The starting design was a 123-residue nanobody modelled against a RES domain-containing protein from Pseudomonas, with its long CDR3 supplying most of the interface.

Target sequence: MLAWRIAKAGDIEDLSGSGAAMFGGRWNHPDHAALYLSLNPAECALDTLLLAGHVPEWPLKLMTLRLPDDPALYRHPMPAELPAGWDALPANSPGMDFGSRWLERGEQLGLILPSVVTGQASGLLINPEHPASSQIHRVEIVDFSYGRPDRKAFC

Starting nanobody: EVQLVESGGGLVQPGRSLTLSCAASGFTVSLYKMGWYRQAPGKQRELVAAINPVSTKYADSVKGRFTISRDNAKNSIYLQMNSLRPEDTALYYCAIIGSLLLWGPGFEEAYYWGQGTQVTVSS

The two are predicted to dock like this:
Amino acid sequence: MLAWRIAKAGDIEDLSGSGAAMFGGRWNHPDHAALYLSLNPAECALDTLLLAGHVPEWPLKLMTLRLPDDPALYRHPMPAELPAGWDALPANSPGMDFGSRWLERGEQLGLILPSVVTGQASGLLINPEHPASSQIHRVEIVDFSYGRPDRKAFC
Amino acid sequence: EVQLVESGGGLVQPGRSLTLSCAASGFTVSLYKMGWYRQAPGKQRELVAAINPVSTKYADSVKGRFTISRDNAKNSIYLQMNSLRPEDTALYYCAIIGSLLLWGPGFEEAYYWGQGTQVTVSS
């Protein structure tokens, strides 16, 4: 199974989830290591652009990862299993609580989650402390650019 | 168009308090993970405090003395610094760490800083 990550050139090789542990994310509270991957490289690029609020002016890399195919390593919650308010803008406690509890249980390698933009199940949250995380392999790292660094802001 | 303007620094005696302010423009502060960093002479820039919509995080050296807060109506963040010590002397930066709008934690570290405001603690 393939997944993608965009990050600063200096950060791209760090698969420990330390940024999420330090600052939290949509699906985790601080002090929980988590690696946020995408199952869709185009959405990965869109999310990075919106995250910055403008076209990023620093060097970016796109990483392609190979993940284990065993379906038992992944949980894909049904819509009814997601907490009310998981799709809040900005992210709020319901989604962060849900992801943090999943990370604490440590039962699977990955959690497949919907995008708040598209509604597609294109987010893949990885527990870097799960034993099967050693089966994640870097396939490729390439330079990434939007080609138009003069964009100033979105919306 | 993104701007962070820090203010409220100055010279103070040990044991006193200061409040730093960071006025943001060009983006909505409540949609982002924000933080305060500091750089003391001869040292690396370090995280002091971070805030997102639901939680805060502090460096061990400032826990119990410093409080980060946010005012969405003023699109600003603050750092209340109590019981100041000479080792708190540094240039203090407001920073954007990442968005909470979409997928992911954002970037792994701060990617935008203001000009900074100097805090000097001496007798």
């Amino acid at each position: 199974m393939l997944a993608w990550r965009i990050a600063k050139a200096g950060d791209i090789e760090d698969l420990s989830g330390s940024g999420a542990a330090m600052f939290g994310g949509r699906w985790n509270h601080p002090d929980h290591a988590a690696l946020y991957l995408s199952l869709n490289p185009a959405e990965c690029a869109l999310d990075t652009l919106l995250l910055a609020g403008h076209v990023p002016e620093w060097p970016l890399k796109l990483m392609t990862l190979r993940l284990p195919d065993d379906p038992a390593l992944y949980r894909h919650p049904m819509p009814a299993e997601l907490p009310a308010g998981w799709d809040a803008l900005p992210a709020n406690s319901p989604g962060m609580d849900f992801g943090s509890r999943w990370l604490e249980r440590g039962e699977q390698l990955g959690l497949i989650l919907p995008s708040v933009v598209t509604g597609q199940a294109s987010g893949l949250l990885i527990n870097p402390e799960h034993p099967a995380s050693s089966q994640i392999h870097r396939v490729e790292i390439v330079d990434f650019s939007y080609g138009r660094p003069d964009r100033k802001a979105f919306c | 168009e993104v701007q962070l303007v820090e203010s409220g620094g100055g010279l103070v005696q040990p044991g006193r308090s200061l409040t730093l302010s960071c006025a943001a423009s060009g983006f909505t502060v409540s949609l982002y993970k924000m933080g305060w960093y500091r750089q003391a002479p001869g040292k690396q820039r370090e995280l002091v405090a971070a805030i997102n919509p639901v939680s805060t995080k502090y460096a061990d050296s400032v826990k119990g003395r410093f409080t980060i807060s946010r005012d969405n109506a003023k699109n600003s963040i603050y750092l209340q610094m109590n019981s100041l010590r000479p080792e708190d002397t540094a240039l203090y930066y407001c920073a954007i760490i990442g968005s909470l709008l979409l997928w992911g934690p954002g970037f792994e570290e701060a990617y935008y800083w203001g000009q900074g405001t100097q805090v000097t603690v001496s007798s």

Residues are numbered sequentially along each chain, not by an antibody scheme. In CDR3, W103 sat among target W27, Y36, L113 and their neighbours, while the backbone of L100 to L102 hydrogen-bonded to target R26. Nanobody K33, L47, A50 and I97 surrounded target F23. In CDR2, P53 and V54 rested on the target stretch from P90 to M96, and K57 paired with target D31.

All structures and effects here come from computational prediction, and none has been confirmed by experiment. Each mutant was compared with the parent sequence, meaning the best design up to that point.

## Mutant 1: P53S

P53 in CDR2 lay against target P90. With serine there, the nanobody was predicted to bind better, and the mutation was carried forward. S53 kept the P90 contact and added a hydrogen bond to the backbone of target A91. Proline has no hydrogen bond donor, so the new hydroxyl was a plausible source of the gain.

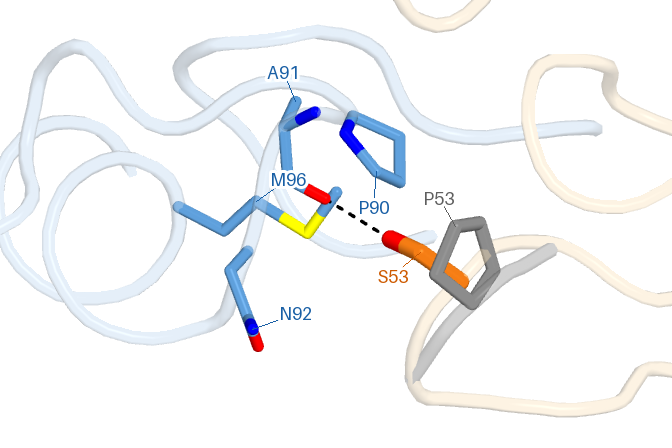
P53S near P90, A91, N92 and M96, with the old side chain in gray, the new one in orange and target residues in blue. The close-ups each come from a single predicted structure, whose polar contacts are dashed; a bond that most other predictions lack is treated as absent in the text.

## Mutant 2: K33I

K33 in CDR1 leaned on target F23 and hydrogen-bonded to the backbone of target G24. The predicted effect of isoleucine was strongly positive, and this became the parent sequence. I33 retained only the F23 contact. Holding a charged amine beside a hydrophobic ring probably cost more in lost solvation than its hydrogen bond repaid.

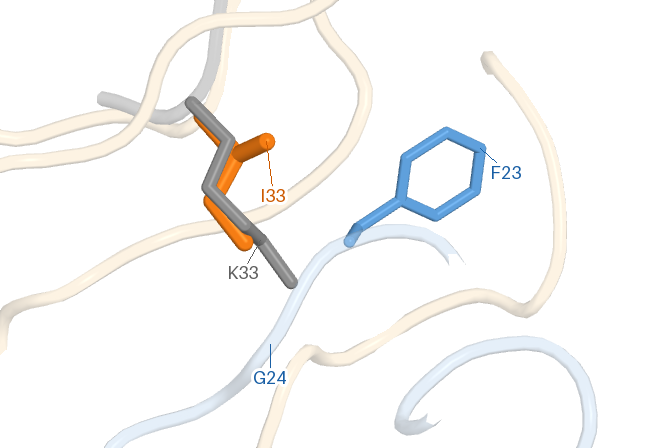
K33I beside target F23 and G24.

## Mutant 3: L31I/Y32R/F107L

In CDR1, L31 touched target P90 and Y32 hydrogen-bonded to the backbone of target L50. F107 in CDR3 lay against target T48, L51 and W58. Together the mutations were expected to reduce affinity, and they were dropped.

I31 still met P90 and R32 bonded to the backbone of target L51 and A52, but L107 only grazed target F23. Lost aromatic packing was a reasonable suspect, although the three changes were not tested separately.

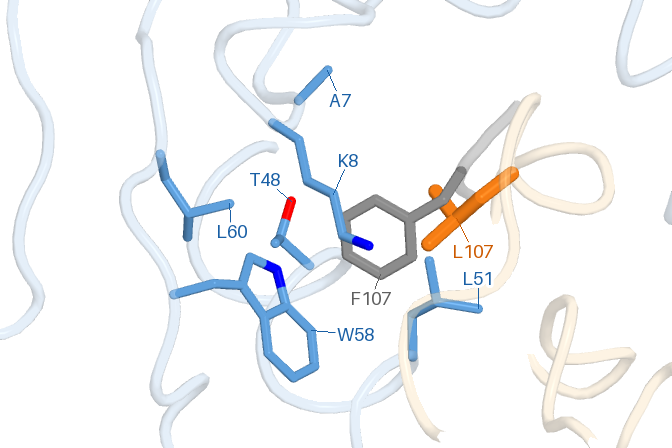
F107L with target residues including K8, T48, L51 and W58.

## Mutant 4: A110P

A110 in CDR3 made a hydrogen bond to target K8 through its backbone. Proline left predicted binding about the same, so the parent sequence stayed. The bond survived, as one made by a backbone carbonyl could. Some packing by nanobody L100, F107 and E108 disappeared without an evident net cost.

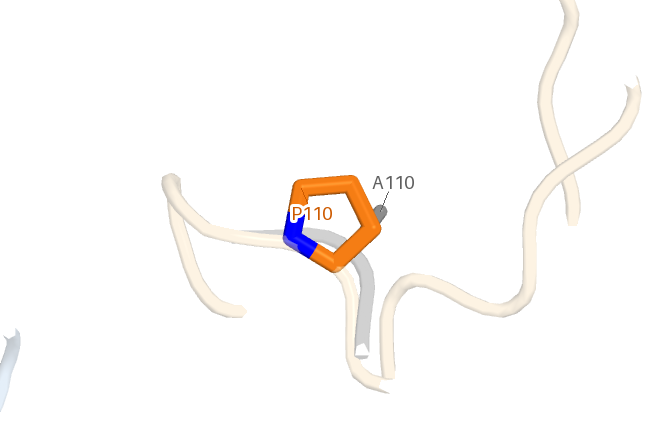
A110P, with no target residue close enough to be drawn.

## Mutant 5: S53L/W103F/P105W

S53 contacted target P90 and A91, and P105 touched target A20, G25 and Y36. W103 filled the pocket around target W27, Y36 and L113, hydrogen-bonding to the backbone of target L37. The modelled interaction became much weaker, and none of the mutations was kept.

F103 touched only target G123, and the hydrogen bonds from positions 53 and 103 were gone. L53 met target P90 and N92, while W105 reached target Y36, C44 and D47. An underfilled pocket likely contributed, though added bulk at the other two sites may also have mattered.

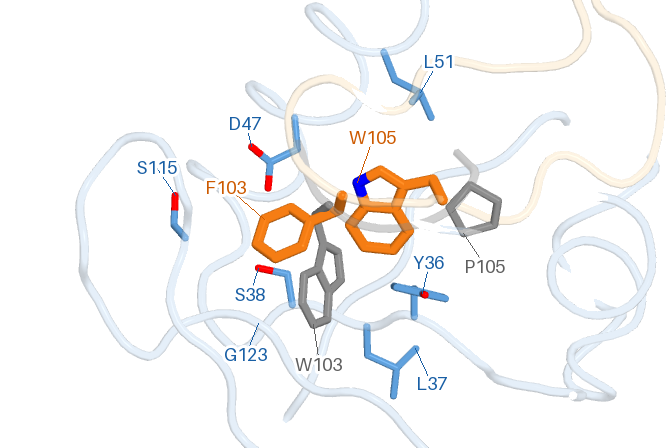
W103F and P105W among target residues including Y36, L37, D47 and G123.

## Mutant 6: W103L

This time W103, with its broad pocket contacts and its bond to target L37, was changed alone. The mutant was predicted to bind worse and was set aside. L103 reached just target Y36 and G123, and the neighbouring nanobody L102 lost its hold on target R26 and V117. Hydrophobicity alone seemed insufficient here: leucine, like phenylalanine, lacks both the size of the indole and its NH donor.

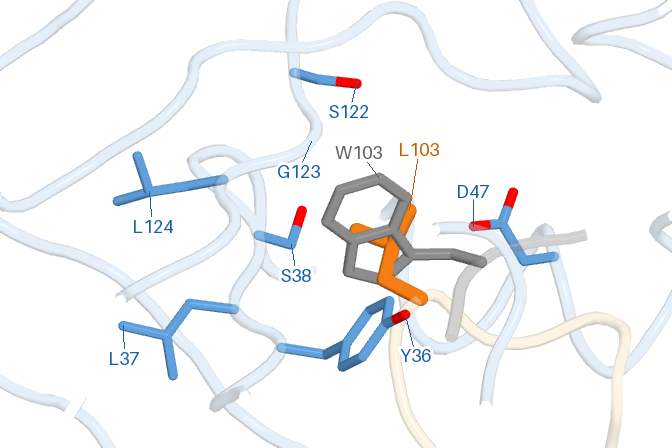
W103L with target residues including Y36, L37, G123 and L124.

## Mutant 7: L100F

L100 in CDR3 rested on target P90 and A91, with backbone hydrogen bonds to target R26 and A91. The predicted effect was negative, so leucine stayed. F100 kept the packing but lost both bonds, and nanobody L102 also lost its bond to R26. The larger ring may have nudged the loop out of position, a reminder that side chains can affect bonds made by the backbone.

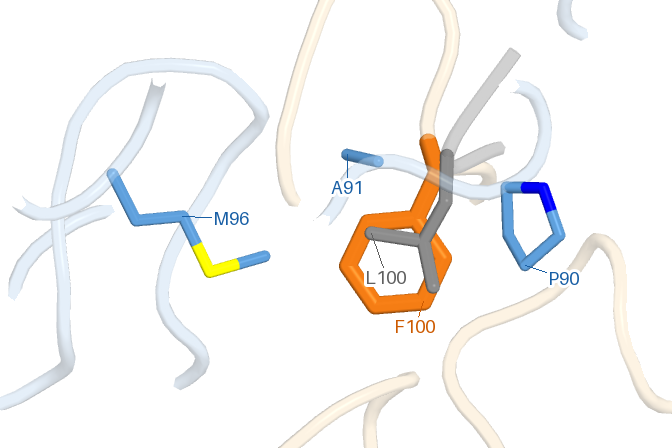
L100F next to target P90, A91 and M96.

## Mutant 8: S55L

S55 in CDR2 made only glancing contact with target P30. Leucine was expected to reduce affinity sharply and was not retained. L55 actually sat more fully against P30, while elsewhere some contacts appeared and others vanished, including that between nanobody L47 and target M22. These shifts did not clearly explain so large a penalty. The CDR2 turn may simply have suited a small polar residue.

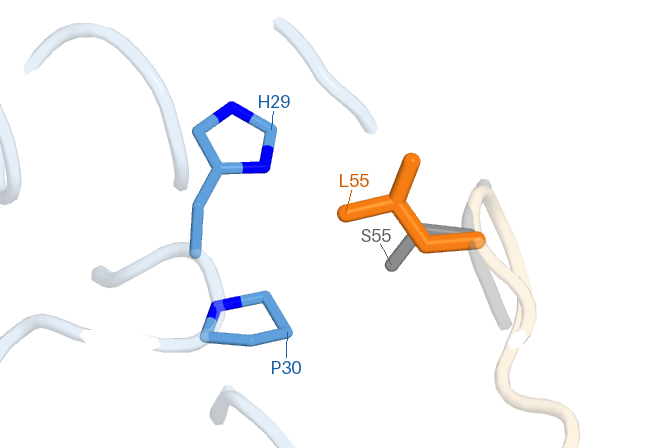
S55L beside target H29 and P30.

## Mutant 9: K57R/L102Y/A110P

K57 lay on target M22 and formed a salt bridge with target D31. L102 touched target D47, L50 and V117, and the A110 backbone bonded to target K8. The modelled interaction got stronger, and all three mutations entered the parent sequence.

R57 kept the lysine's contacts and added a hydrogen bond to the M22 backbone. Y102 exchanged D47 for target V116 while preserving its backbone bond to target R26, and P110 merely brushed K8. Since A110P alone had been neutral, the gain more likely came from arginine's extra donors, tyrosine's broader surface, or both.

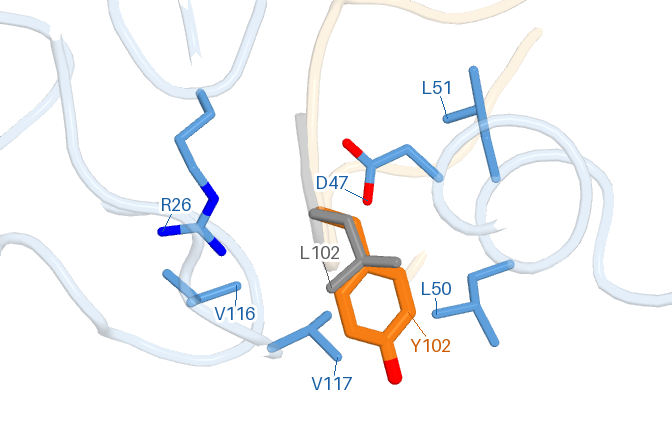
L102Y among target residues including R26, L50, V116 and V117.

## Mutant 10: V54Y

V54 in CDR2 nestled against target N92 and M96. The tyrosine mutant was predicted to bind far worse and was discarded. Y54 kept M96 but traded N92 for target H29, and nanobody S53 came away from target P90. The ring was probably too large to fit without displacing its neighbour.

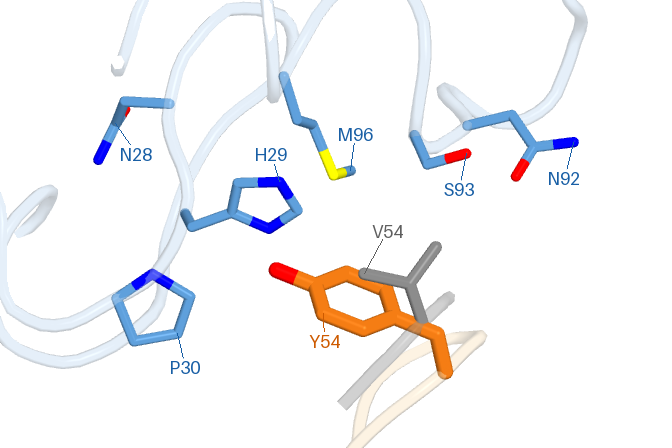
V54Y with target residues including H29, N92 and M96.

## Mutant 11: V54G

Glycine removed the same valine side chain from between target N92 and M96. The predicted effect was strongly negative, and valine remained. G54 scarcely reached target S93, and nanobody S53 again lost target P90. Glycine likely left a gap and loosened the loop. Taken with the tyrosine result, this suggested a site with a narrow size preference.

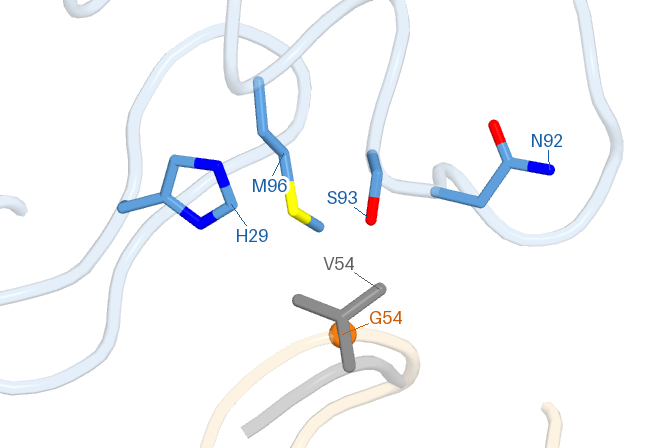
V54G near target H29, N92, S93 and M96.

## Mutant 12: R57K

R57 packed against target M22, bonded to its backbone and paired with target D31. Returning to lysine weakened the modelled interaction, so arginine was kept. K57 retained the packing, but neither the hydrogen bond nor the salt bridge. This single change supported a role for arginine in mutant 9, perhaps because its guanidinium group could engage two partners at once.

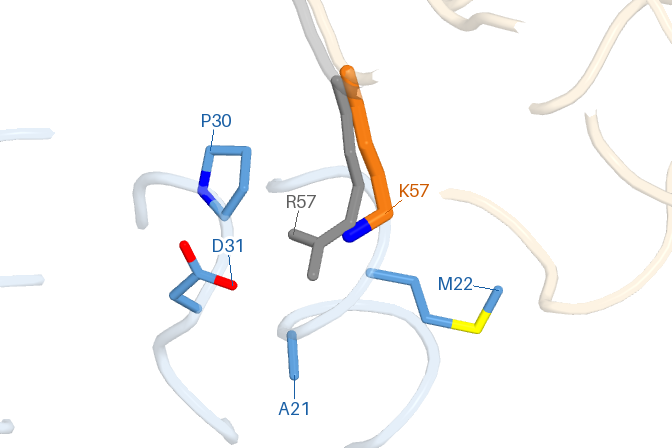
R57K beside target A21, M22, P30 and D31.

## Mutant 13: S30N/G106A/Y112F

S30 in CDR1 and G106 in CDR3 only skimmed target P90 and L51, respectively, whereas Y112 lay against target H54 and hydrogen-bonded to it. Predicted affinity was essentially unchanged, and the parent sequence stood.

All three new residues made marginal contacts, with F112 leaving H54. Meanwhile, nanobody L100 and Y111 gained packing against target A91 and L51. Either the H54 contact was worth little or the other changes offset its loss.

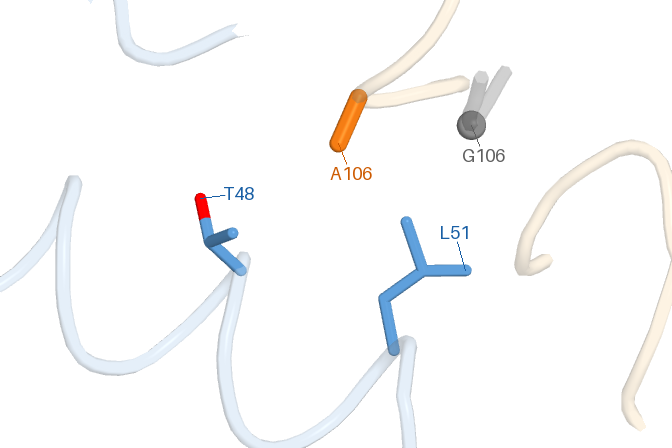
G106A near target T48 and L51.

## Mutant 14: R57K/P105A/Y111A

R57 bridged target M22 and D31, and P105 sat on target G19, A20 and Y36. Y111 touched target A52 and W58 and bonded to the backbone of target L51. The predicted effect was roughly neutral, and the mutations were not adopted.

K57 kept only its M22 packing, A105 kept A20 and Y36, and A111 kept W58. Because R57K alone had been unfavorable, something apparently compensated. New packing by nanobody Y32 on target L51, and by L100 on target A91 and M96, might have done so, but neither alanine could be credited individually.

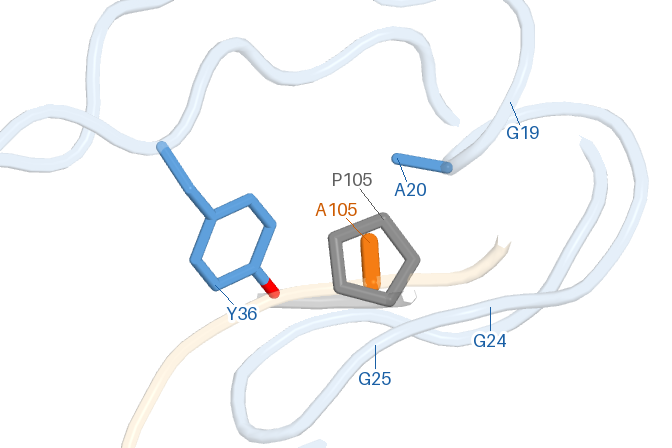
P105A with target residues including G19, A20 and Y36.

## Mutant 15: R57W

Here tryptophan replaced the arginine that linked target M22 and D31. The mutation was expected to reduce affinity greatly and was rejected. W57 still lay on M22 but made neither polar interaction. Lysine had lost the same bonds at a smaller cost, so the extra penalty may have reflected the rigid bulk or the absence of positive charge near D31.

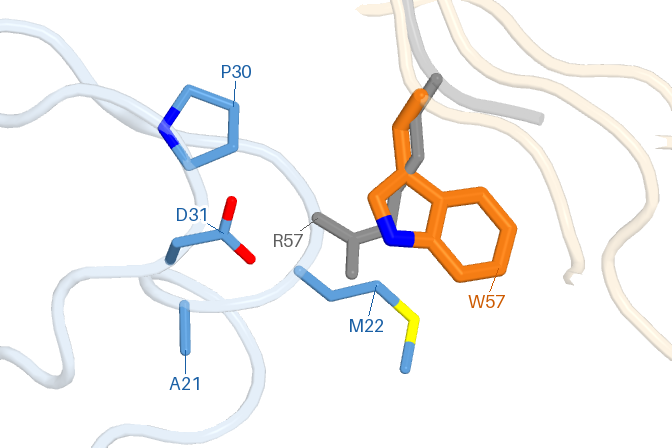
R57W beside target A21, M22, P30 and D31.

## Mutant 16: I33L

I33 in CDR1 contacted target F23. With its isomer leucine, the nanobody was predicted to bind worse, and isoleucine stayed. L33 also touched F23, while nanobody L100 lost its backbone bond to target R26 and other CDR3 residues gained contacts. The contacts gave no clear explanation, although branching closer to the backbone may have let isoleucine fit the ring more snugly.

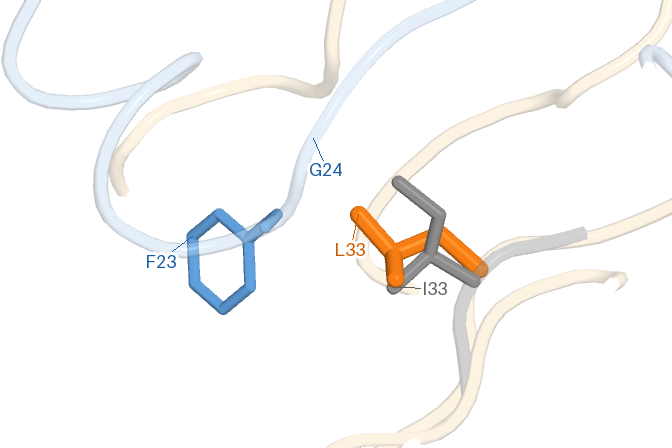
I33L next to target F23 and G24.

## The resulting design

The best design overall was mutant 9, which carried K33I/P53S/K57R/L102Y/A110P relative to the start. It was predicted to bind far better than the starting nanobody, and its interface was modelled with confidence.

Final nanobody: EVQLVESGGGLVQPGRSLTLSCAASGFTVSLYIMGWYRQAPGKQRELVAAINSVSTRYADSVKGRFTISRDNAKNSIYLQMNSLRPEDTALYYCAIIGSLLYWGPGFEEPYYWGQGTQVTVSS

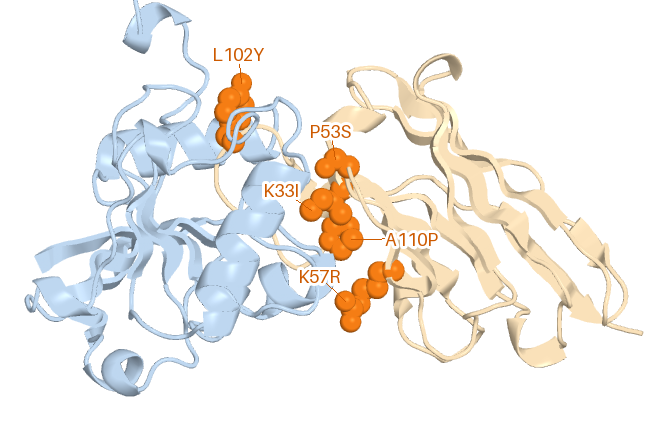
The final complex, with the target in pale blue, the nanobody in pale orange and side chains that differ from the start as orange spheres.

## What the predictions favored

In CDR3, the predictions favored tryptophan at 103, filling the pocket around target Y36 and bonding to the target's L37 backbone. They also favored keeping the backbone of 100 to 102 against target R26, with leucine preferred to phenylalanine at 100. Tyrosine fitted at 102, though it was never tested alone. Against target F23, position 33 did best with isoleucine, ahead of both lysine and leucine.

In CDR2, the preferred set was a small hydrogen bond donor at 53, a compact hydrophobic valine at 54, serine at 55, and arginine at 57 to span target M22 and D31. Positions 30, 105, 106 and 110 to 112 appeared more tolerant of the milder changes tried, mostly on evidence from combined mutations.

The changes to avoid, by these predictions, were bulky hydrophobic or aromatic replacements at 54, 55 and 57, glycine at 54, lysine at 33, and a smaller side chain at 103.